Walking along a binder for the heme-degrading monooxygenase HmoA

The binder covers a patch of HmoA built mainly from one helix, with a neighboring loop at one end and the edge of a strand surface at the other. Part of the patch is greasy, with proline, leucine, valine and methionine side chains exposed. Further along, the helix turns basic, with several lysines and an arginine. HmoA is a bacterial enzyme that breaks down heme.

The target sequence, which may be one domain of the protein: MIVTVFRSRLKDEGRADYFDLAPQMGALAQTMPGYRSHKVFTAEDGERVVIVEFDDEASQHDWSVNPLHVDAKKQGRANFYAEYSVQVCEVRRESRFKAGGS

The starting binder, a 78-residue minibinder: QDYKKKAAKAMKKKDFDEIYKYLIYIAKNSKNKGEKAFARGFLILLRKAKKSGSKKALERFTEYFEAYLKGEDYDDGF

The structures and outcomes described here were all computed, not measured, so whether any of these designs really binds is unknown.

In the starting model, three parts of the binder met the target. Helix 3 laid A37, F38, F42, I44 and L45 against the target's M32, V65, P67 and L68. Helix 4 placed R60, E63 and Y64 near the target's D71 and K74. The C-terminal tail, D73 to F78, ran past the target's H61, S64 and K73 and tucked F78 against F6 and V86. Each design below changed the baseline, meaning the best design so far, and replaced it only if predicted to be better.

The first design carried A37L, on helix 3. The mutation was predicted to leave the complex with the target essentially unchanged. A37 had rested on the target's M32, and L37 touched both M32 and P33. The larger side chain probably added a little nonpolar contact, but not enough to matter. The baseline stayed as it was.

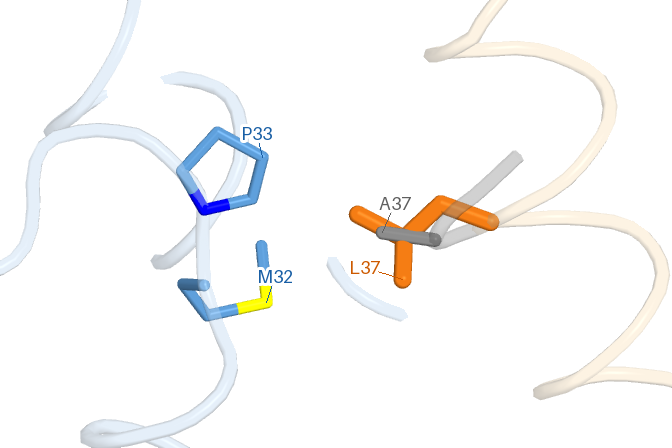
A37L beside the target's M32 and P33, with the old side chain in gray, the new one in orange and the target's residues in blue. Dashes in these pictures mark polar contacts in a single prediction; a bond that most other predictions lack is treated as absent in the text.

The next design combined L45N on helix 3 with R60Q on helix 4. What the pair did to binding, by prediction, was weaken it. L45 had packed on the target's P67, L68 and D71, and R60 had formed a salt bridge with D71. Neither replacement could be placed reliably at the interface. Asparagine is polar and suits a greasy surface poorly, while glutamine has no charge to offer D71, so either loss could have contributed. The baseline was kept.

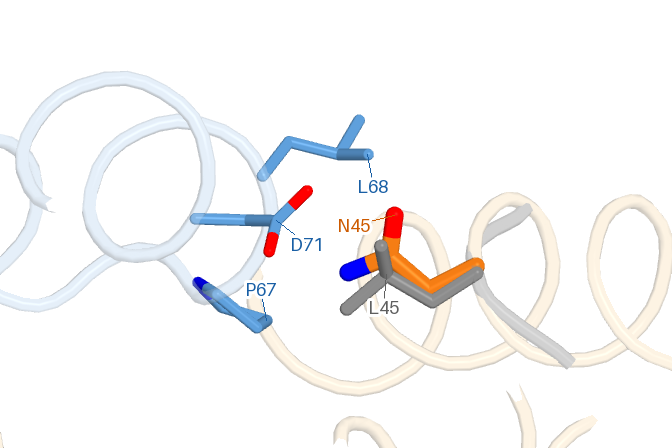
L45N laid onto the earlier design's pose, near the target's P67, L68 and D71.

G41S and I44V, both on helix 3, came next. Carrying them, the binder was probably a far stronger one than the baseline. G41 had made only slight contact with the target's P67 and L68; S41 packed on both and hydrogen-bonded to N66. V44 kept the contact with L68 that I44 had made. Elsewhere, the binder's Y64 reached P67 and D76 hydrogen-bonded to S64. Serine's hydroxyl probably helped by giving N66 a polar partner, though the two mutations were not tested apart. This design became the baseline.

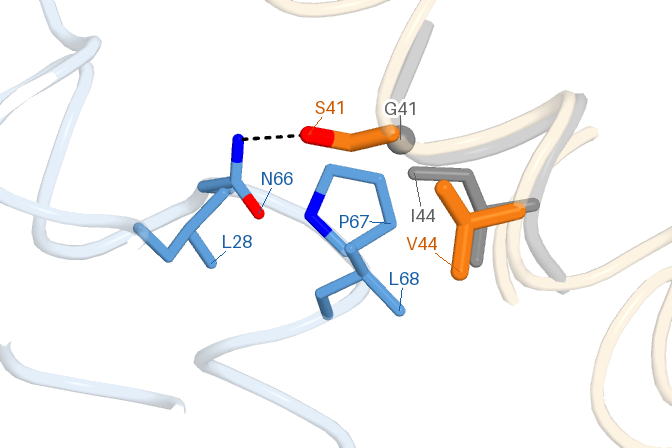
G41S and I44V near the target's N66, P67 and L68.

The following design joined K51R, on helix 3, to R60N, on helix 4. The grip of this variant on the target was predicted to tighten. Residue 51 had no steady contact with the target before or after. R60 gave up its salt bridge with the target's D71, and N60 hydrogen-bonded to K74 instead. Y64 lost its packing on P67 and K74, and the binder's K56 came close to K74, a pairing of like charges. On balance these contacts do not explain the gain. Both mutations were carried forward.

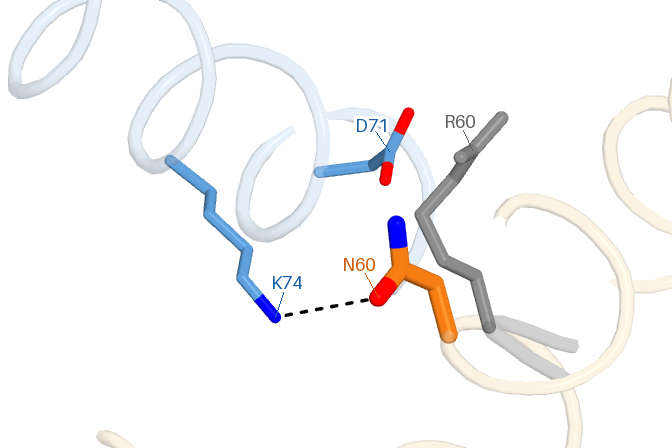
R60N near the target's D71 and K74.

Then came S41R on helix 3 with D75P in the tail. The outcome predicted for this pair was a severely destabilized complex. S41 had hydrogen-bonded to the target's N66 and packed on P67 and L68; D75 had hydrogen-bonded to H61 and S64. The model found no dependable position for either new residue. Arginine brings bulk and charge to a spot that had held a small side chain, and proline lacks aspartate's acid group, so both may have hurt. The baseline did not change.

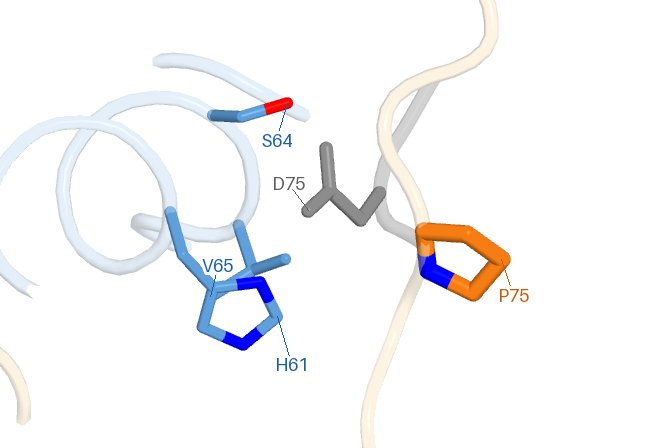
D75P laid onto the earlier design's pose, near the target's H61, S64 and V65.

Three mutations arrived together in the next design: L45I on helix 3, E63D on helix 4 and F78W at the end of the tail. What they did to binding was, by prediction, weaken it greatly. I45 still packed on the target's P67 and L68 but no longer on D71. D63, one carbon shorter than glutamate, lost the salt bridge with K74. W78 kept F6, K73 and V86 and added H69, but lost Y81, Y84 and its backbone hydrogen bonds to S64 and K73. Tryptophan's extra size may have disturbed the tail, yet the three effects cannot be separated. The baseline stood.

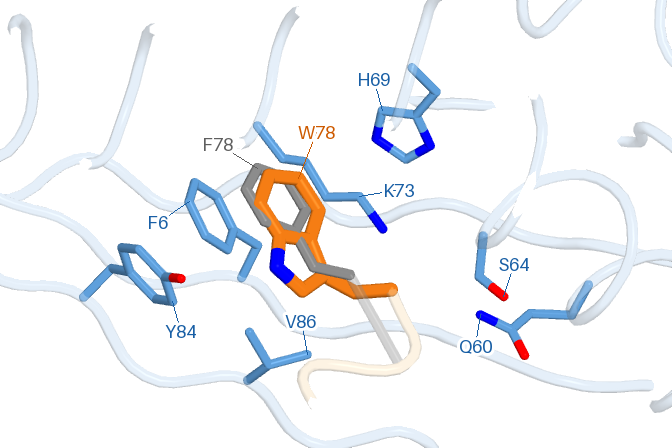
F78W among the target's F6, H69, K73, Y84 and V86.

F38L, on helix 3, was tested alone. Carrying it, the binder was probably stronger than the baseline. F38 had packed on the target's D62, V65, N66 and P67; L38 kept all but P67. Meanwhile the binder's A37 gained M32 and P33, and Y64 gained P67, while L45 lost D71 and D73 lost its packing on H61 and V65. The smaller leucine may have let its neighbors sit closer to the target. F38L joined the baseline.

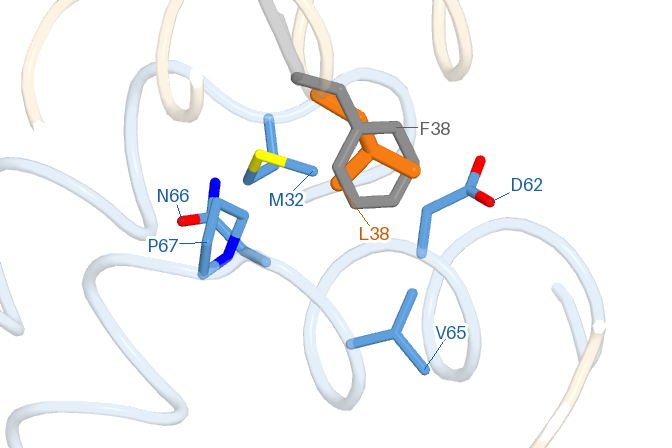
F38L near the target's D62, V65, N66 and P67.

Another single mutation followed, Y64F on helix 4. The grip of the Y64F variant was predicted to loosen. F64 still packed on the target's P67, V70 and D71, and added K74, but the hydrogen bond from Y64 to D71 was gone. The two side chains differ only by a hydroxyl, so its loss is the likeliest reason. Some contacts also shifted nearby: N60 picked up a hydrogen bond to D71, and D75 lost its salt bridge with K73. The baseline kept its tyrosine.

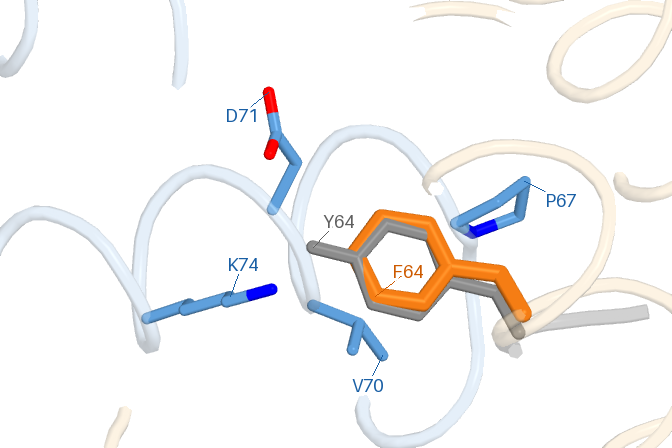
Y64F near the target's P67, V70, D71 and K74.

The next design changed three positions on helix 3: K33R, F42D and L45H. The predicted outcome was a strongly destabilized complex. K33 had packed on the target's P33, F42 on P67 and L45 on L68, and none of the replacements found a trustworthy place. The charged aspartate is a poor match for a proline surface and may have done much of the harm, but the three were never tested apart here. The baseline was retained.

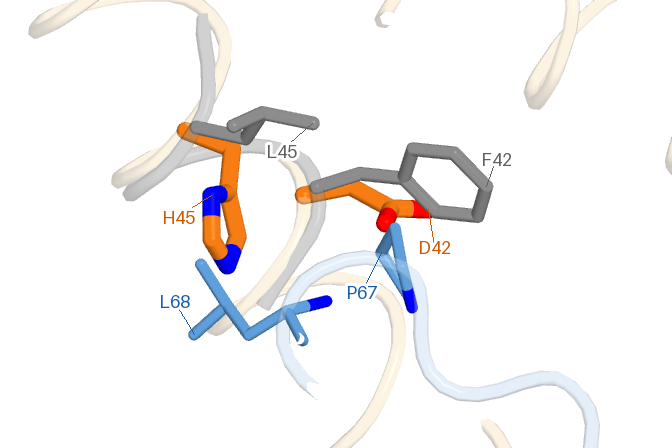
L45H and F42D laid onto the earlier design's pose, near the target's P67 and L68.

L45F on helix 3 was then combined with Y74D and D75E in the tail. What this set did to binding, by prediction, was strengthen it. F45 packed on the target's P67, L68 and D71, where L45 had touched only L68. D74 kept contact with V70 and added a salt bridge with K73. E75 held its salt bridge with R77 but gave up the one with K73, and the binder's D76 gained one with R77. The added acid probably suited this basic stretch, though the gain belongs to the set. All three mutations entered the baseline.

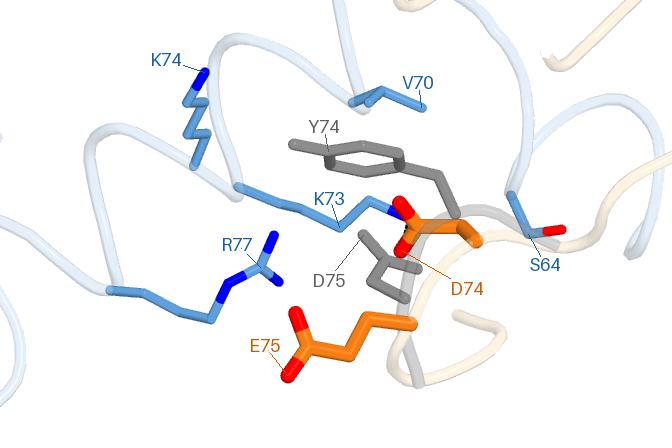
Y74D and D75E near the target's V70, K73 and R77.

Next, L38A on helix 3 was paired with A57D on helix 4. Carrying both, the binder was probably weaker than the baseline. L38 had packed on the target's D62, V65 and N66, and A38 made no steady contact. Residue 57 touched nothing on the target in either form. Alanine is probably too short to fill the space leucine had occupied, although A57D cannot be ruled out as a contributor. The baseline remained.

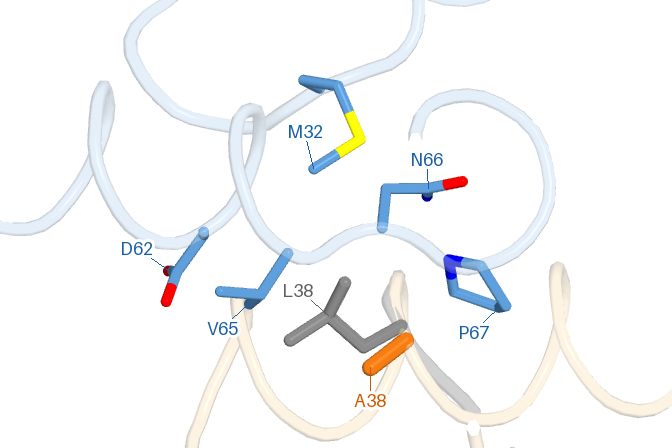
L38A near the target's D62, V65 and N66.

The following design carried L38F on helix 3 and D74Y in the tail, putting back the starting residue at each position. The grip of this variant was predicted to loosen badly. F38 regained contact with the target's P67, yet A37 lost M32 and N60 lost its hydrogen bond to K74. Y74 packed on V65 and V70 but had no charge to pair with K73, a likely cost even though D76 formed a salt bridge there. The two effects remain entangled. Neither mutation was kept.

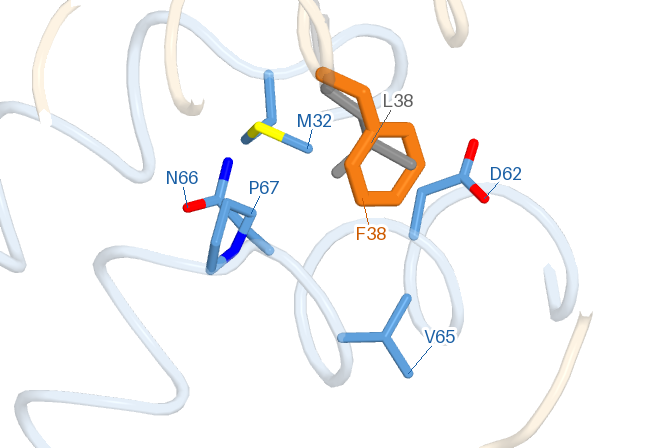
L38F near the target's D62, V65, N66 and P67.

S41M on helix 3 and N60W on helix 4 were tried together. The pair was predicted to destabilize the complex by a wide margin. S41 had hydrogen-bonded to the target's N66 while packing on P67 and L68, and N60 had hydrogen-bonded to K74. Neither new side chain settled into a believable position. Both are much larger than what they replaced, so crowding is a reasonable guess, with the blame unassigned. The baseline carried on.

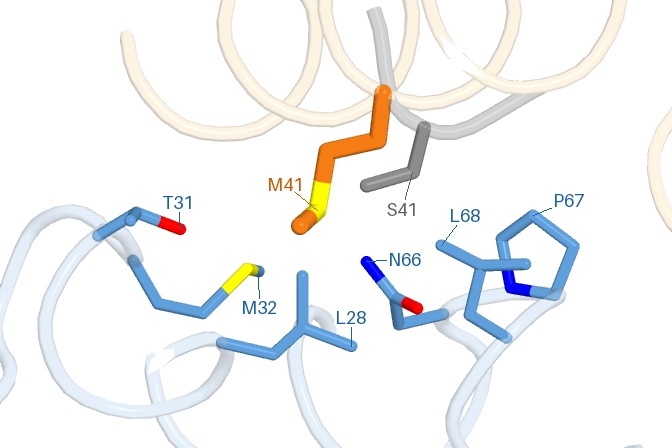
S41M near the target's N66, P67 and L68.

D74N, in the tail, was tested alone. What it did to binding, by prediction, was weaken it. N74 still packed on the target's V70 and formed hydrogen bonds to K73 through both its side chain and its backbone, but the salt bridge was lost. E75 also lost its salt bridge with R77, and G77 its backbone hydrogen bond to Q60. Asparagine is close to aspartate in size but neutral, so the missing charge is the likely reason. The baseline kept D74.

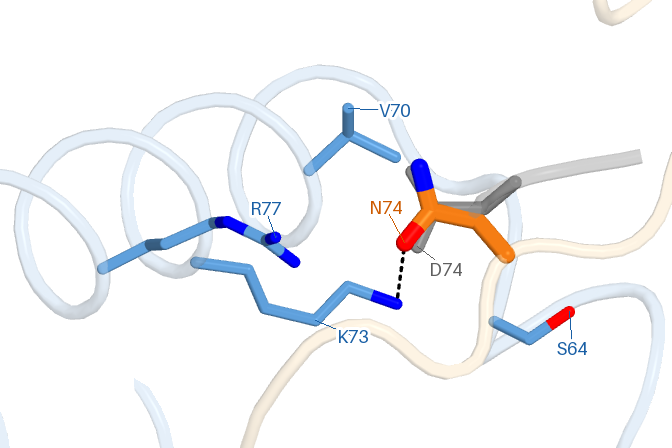
D74N near the target's V70, K73 and R77.

F45M on helix 3 and D76E in the tail formed the next pair. Carrying them, the binder was probably about as strong as the baseline. M45 kept the target's P67 and L68 but lost D71. E76 traded D76's contacts with R77 and Y84 for hydrogen bonds to Q60 and S64 and packing on V86 and V88. These gains and losses may simply have offset each other. The baseline was left alone.

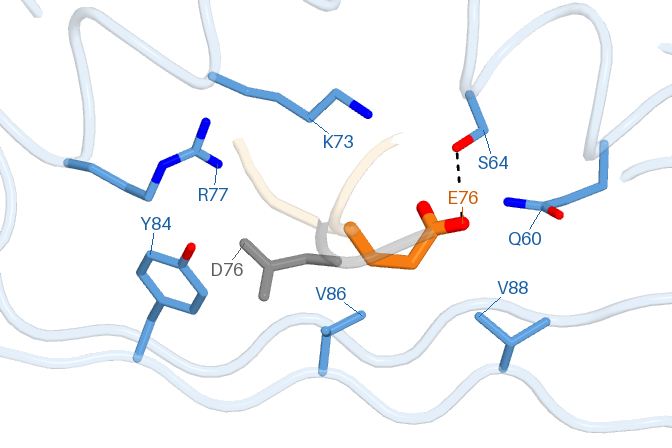
D76E near the target's Q60, S64, R77, Y84, V86 and V88.

K33P and F45L, both on helix 3, followed. The grip of this variant was predicted neither to tighten nor to loosen noticeably. The binder's new P33 packed on the target's own P33, as K33 had. L45 touched only L68, giving up P67 and D71. Leucine is still nonpolar, which may be why the smaller contact was tolerated. Neither mutation was adopted.

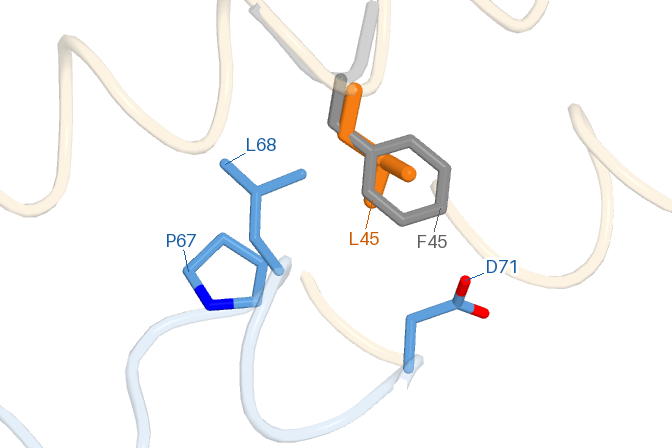
F45L near the target's P67, L68 and D71.

Y64F on helix 4 was then combined with D76E in the tail. The predicted outcome was a badly destabilized complex. F64 packed on the target's P67, V70, D71 and K74 but again lacked the hydrogen bond to D71. E76 kept the salt bridge with R77 and lost the hydrogen bond to Y84, while F78 lost its contacts with K73. The missing hydroxyl probably mattered again, but the contacts do not show why the drop was so large. The baseline was unchanged.

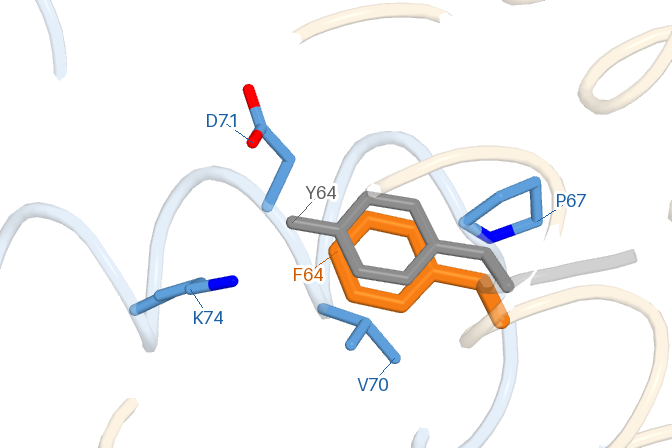
Y64F near the target's P67, V70, D71 and K74.

The best design overall was therefore the baseline set by L45F, Y74D and D75E, which also carried F38L, G41S, I44V, K51R and R60N. It was predicted to bind far better than the starting design.

Its sequence: QDYKKKAAKAMKKKDFDEIYKYLIYIAKNSKNKGEKALARSFLVFLRKAKRSGSKKALENFTEYFEAYLKGEDDEDGF

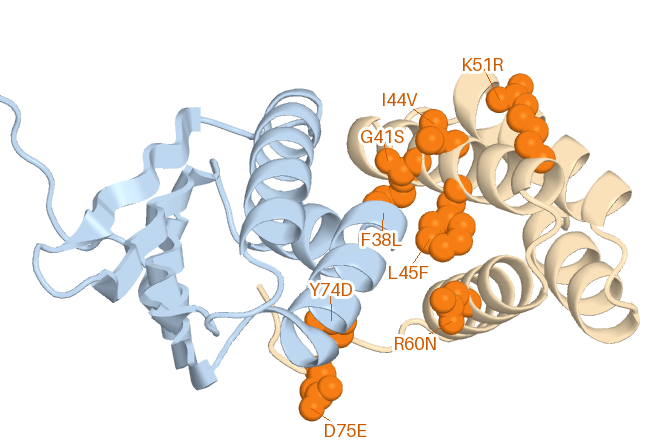
The whole complex, with the target in pale blue, the binder in pale orange and the side chains that differ from the start as orange spheres.

Taken together, the predictions favor a binder that meets HmoA in two ways. Against M32, P33, V65, P67 and L68 of the target, helix 3 needs nonpolar side chains of the right size. At 38, leucine was favored over phenylalanine, and alanine did poorly in a pair. Position 45 accepted leucine, methionine or phenylalanine at little predicted cost, while asparagine and histidine appeared only in designs that fared worse. F42 should probably stay nonpolar. At 41, small, polar serine suits N66, and the bulky replacements arginine and methionine both came in failing pairs.

Against D71, K73, K74 and R77 of the target, polar and charged groups matter more. The clearest lesson is to keep tyrosine at 64, since losing its hydroxyl was costly alone and in a pair. Aspartate at 74 is the next clearest, because its neutral look-alike did worse. Acids at 75 and 76 also face basic residues, and 76 seemed to tolerate glutamate in one pair but not in another. E63 and F78 are best left alone, although their replacements were tested only together. What to avoid, as far as these predictions go, is charge or excess bulk on the greasy side and lost acids on the basic side.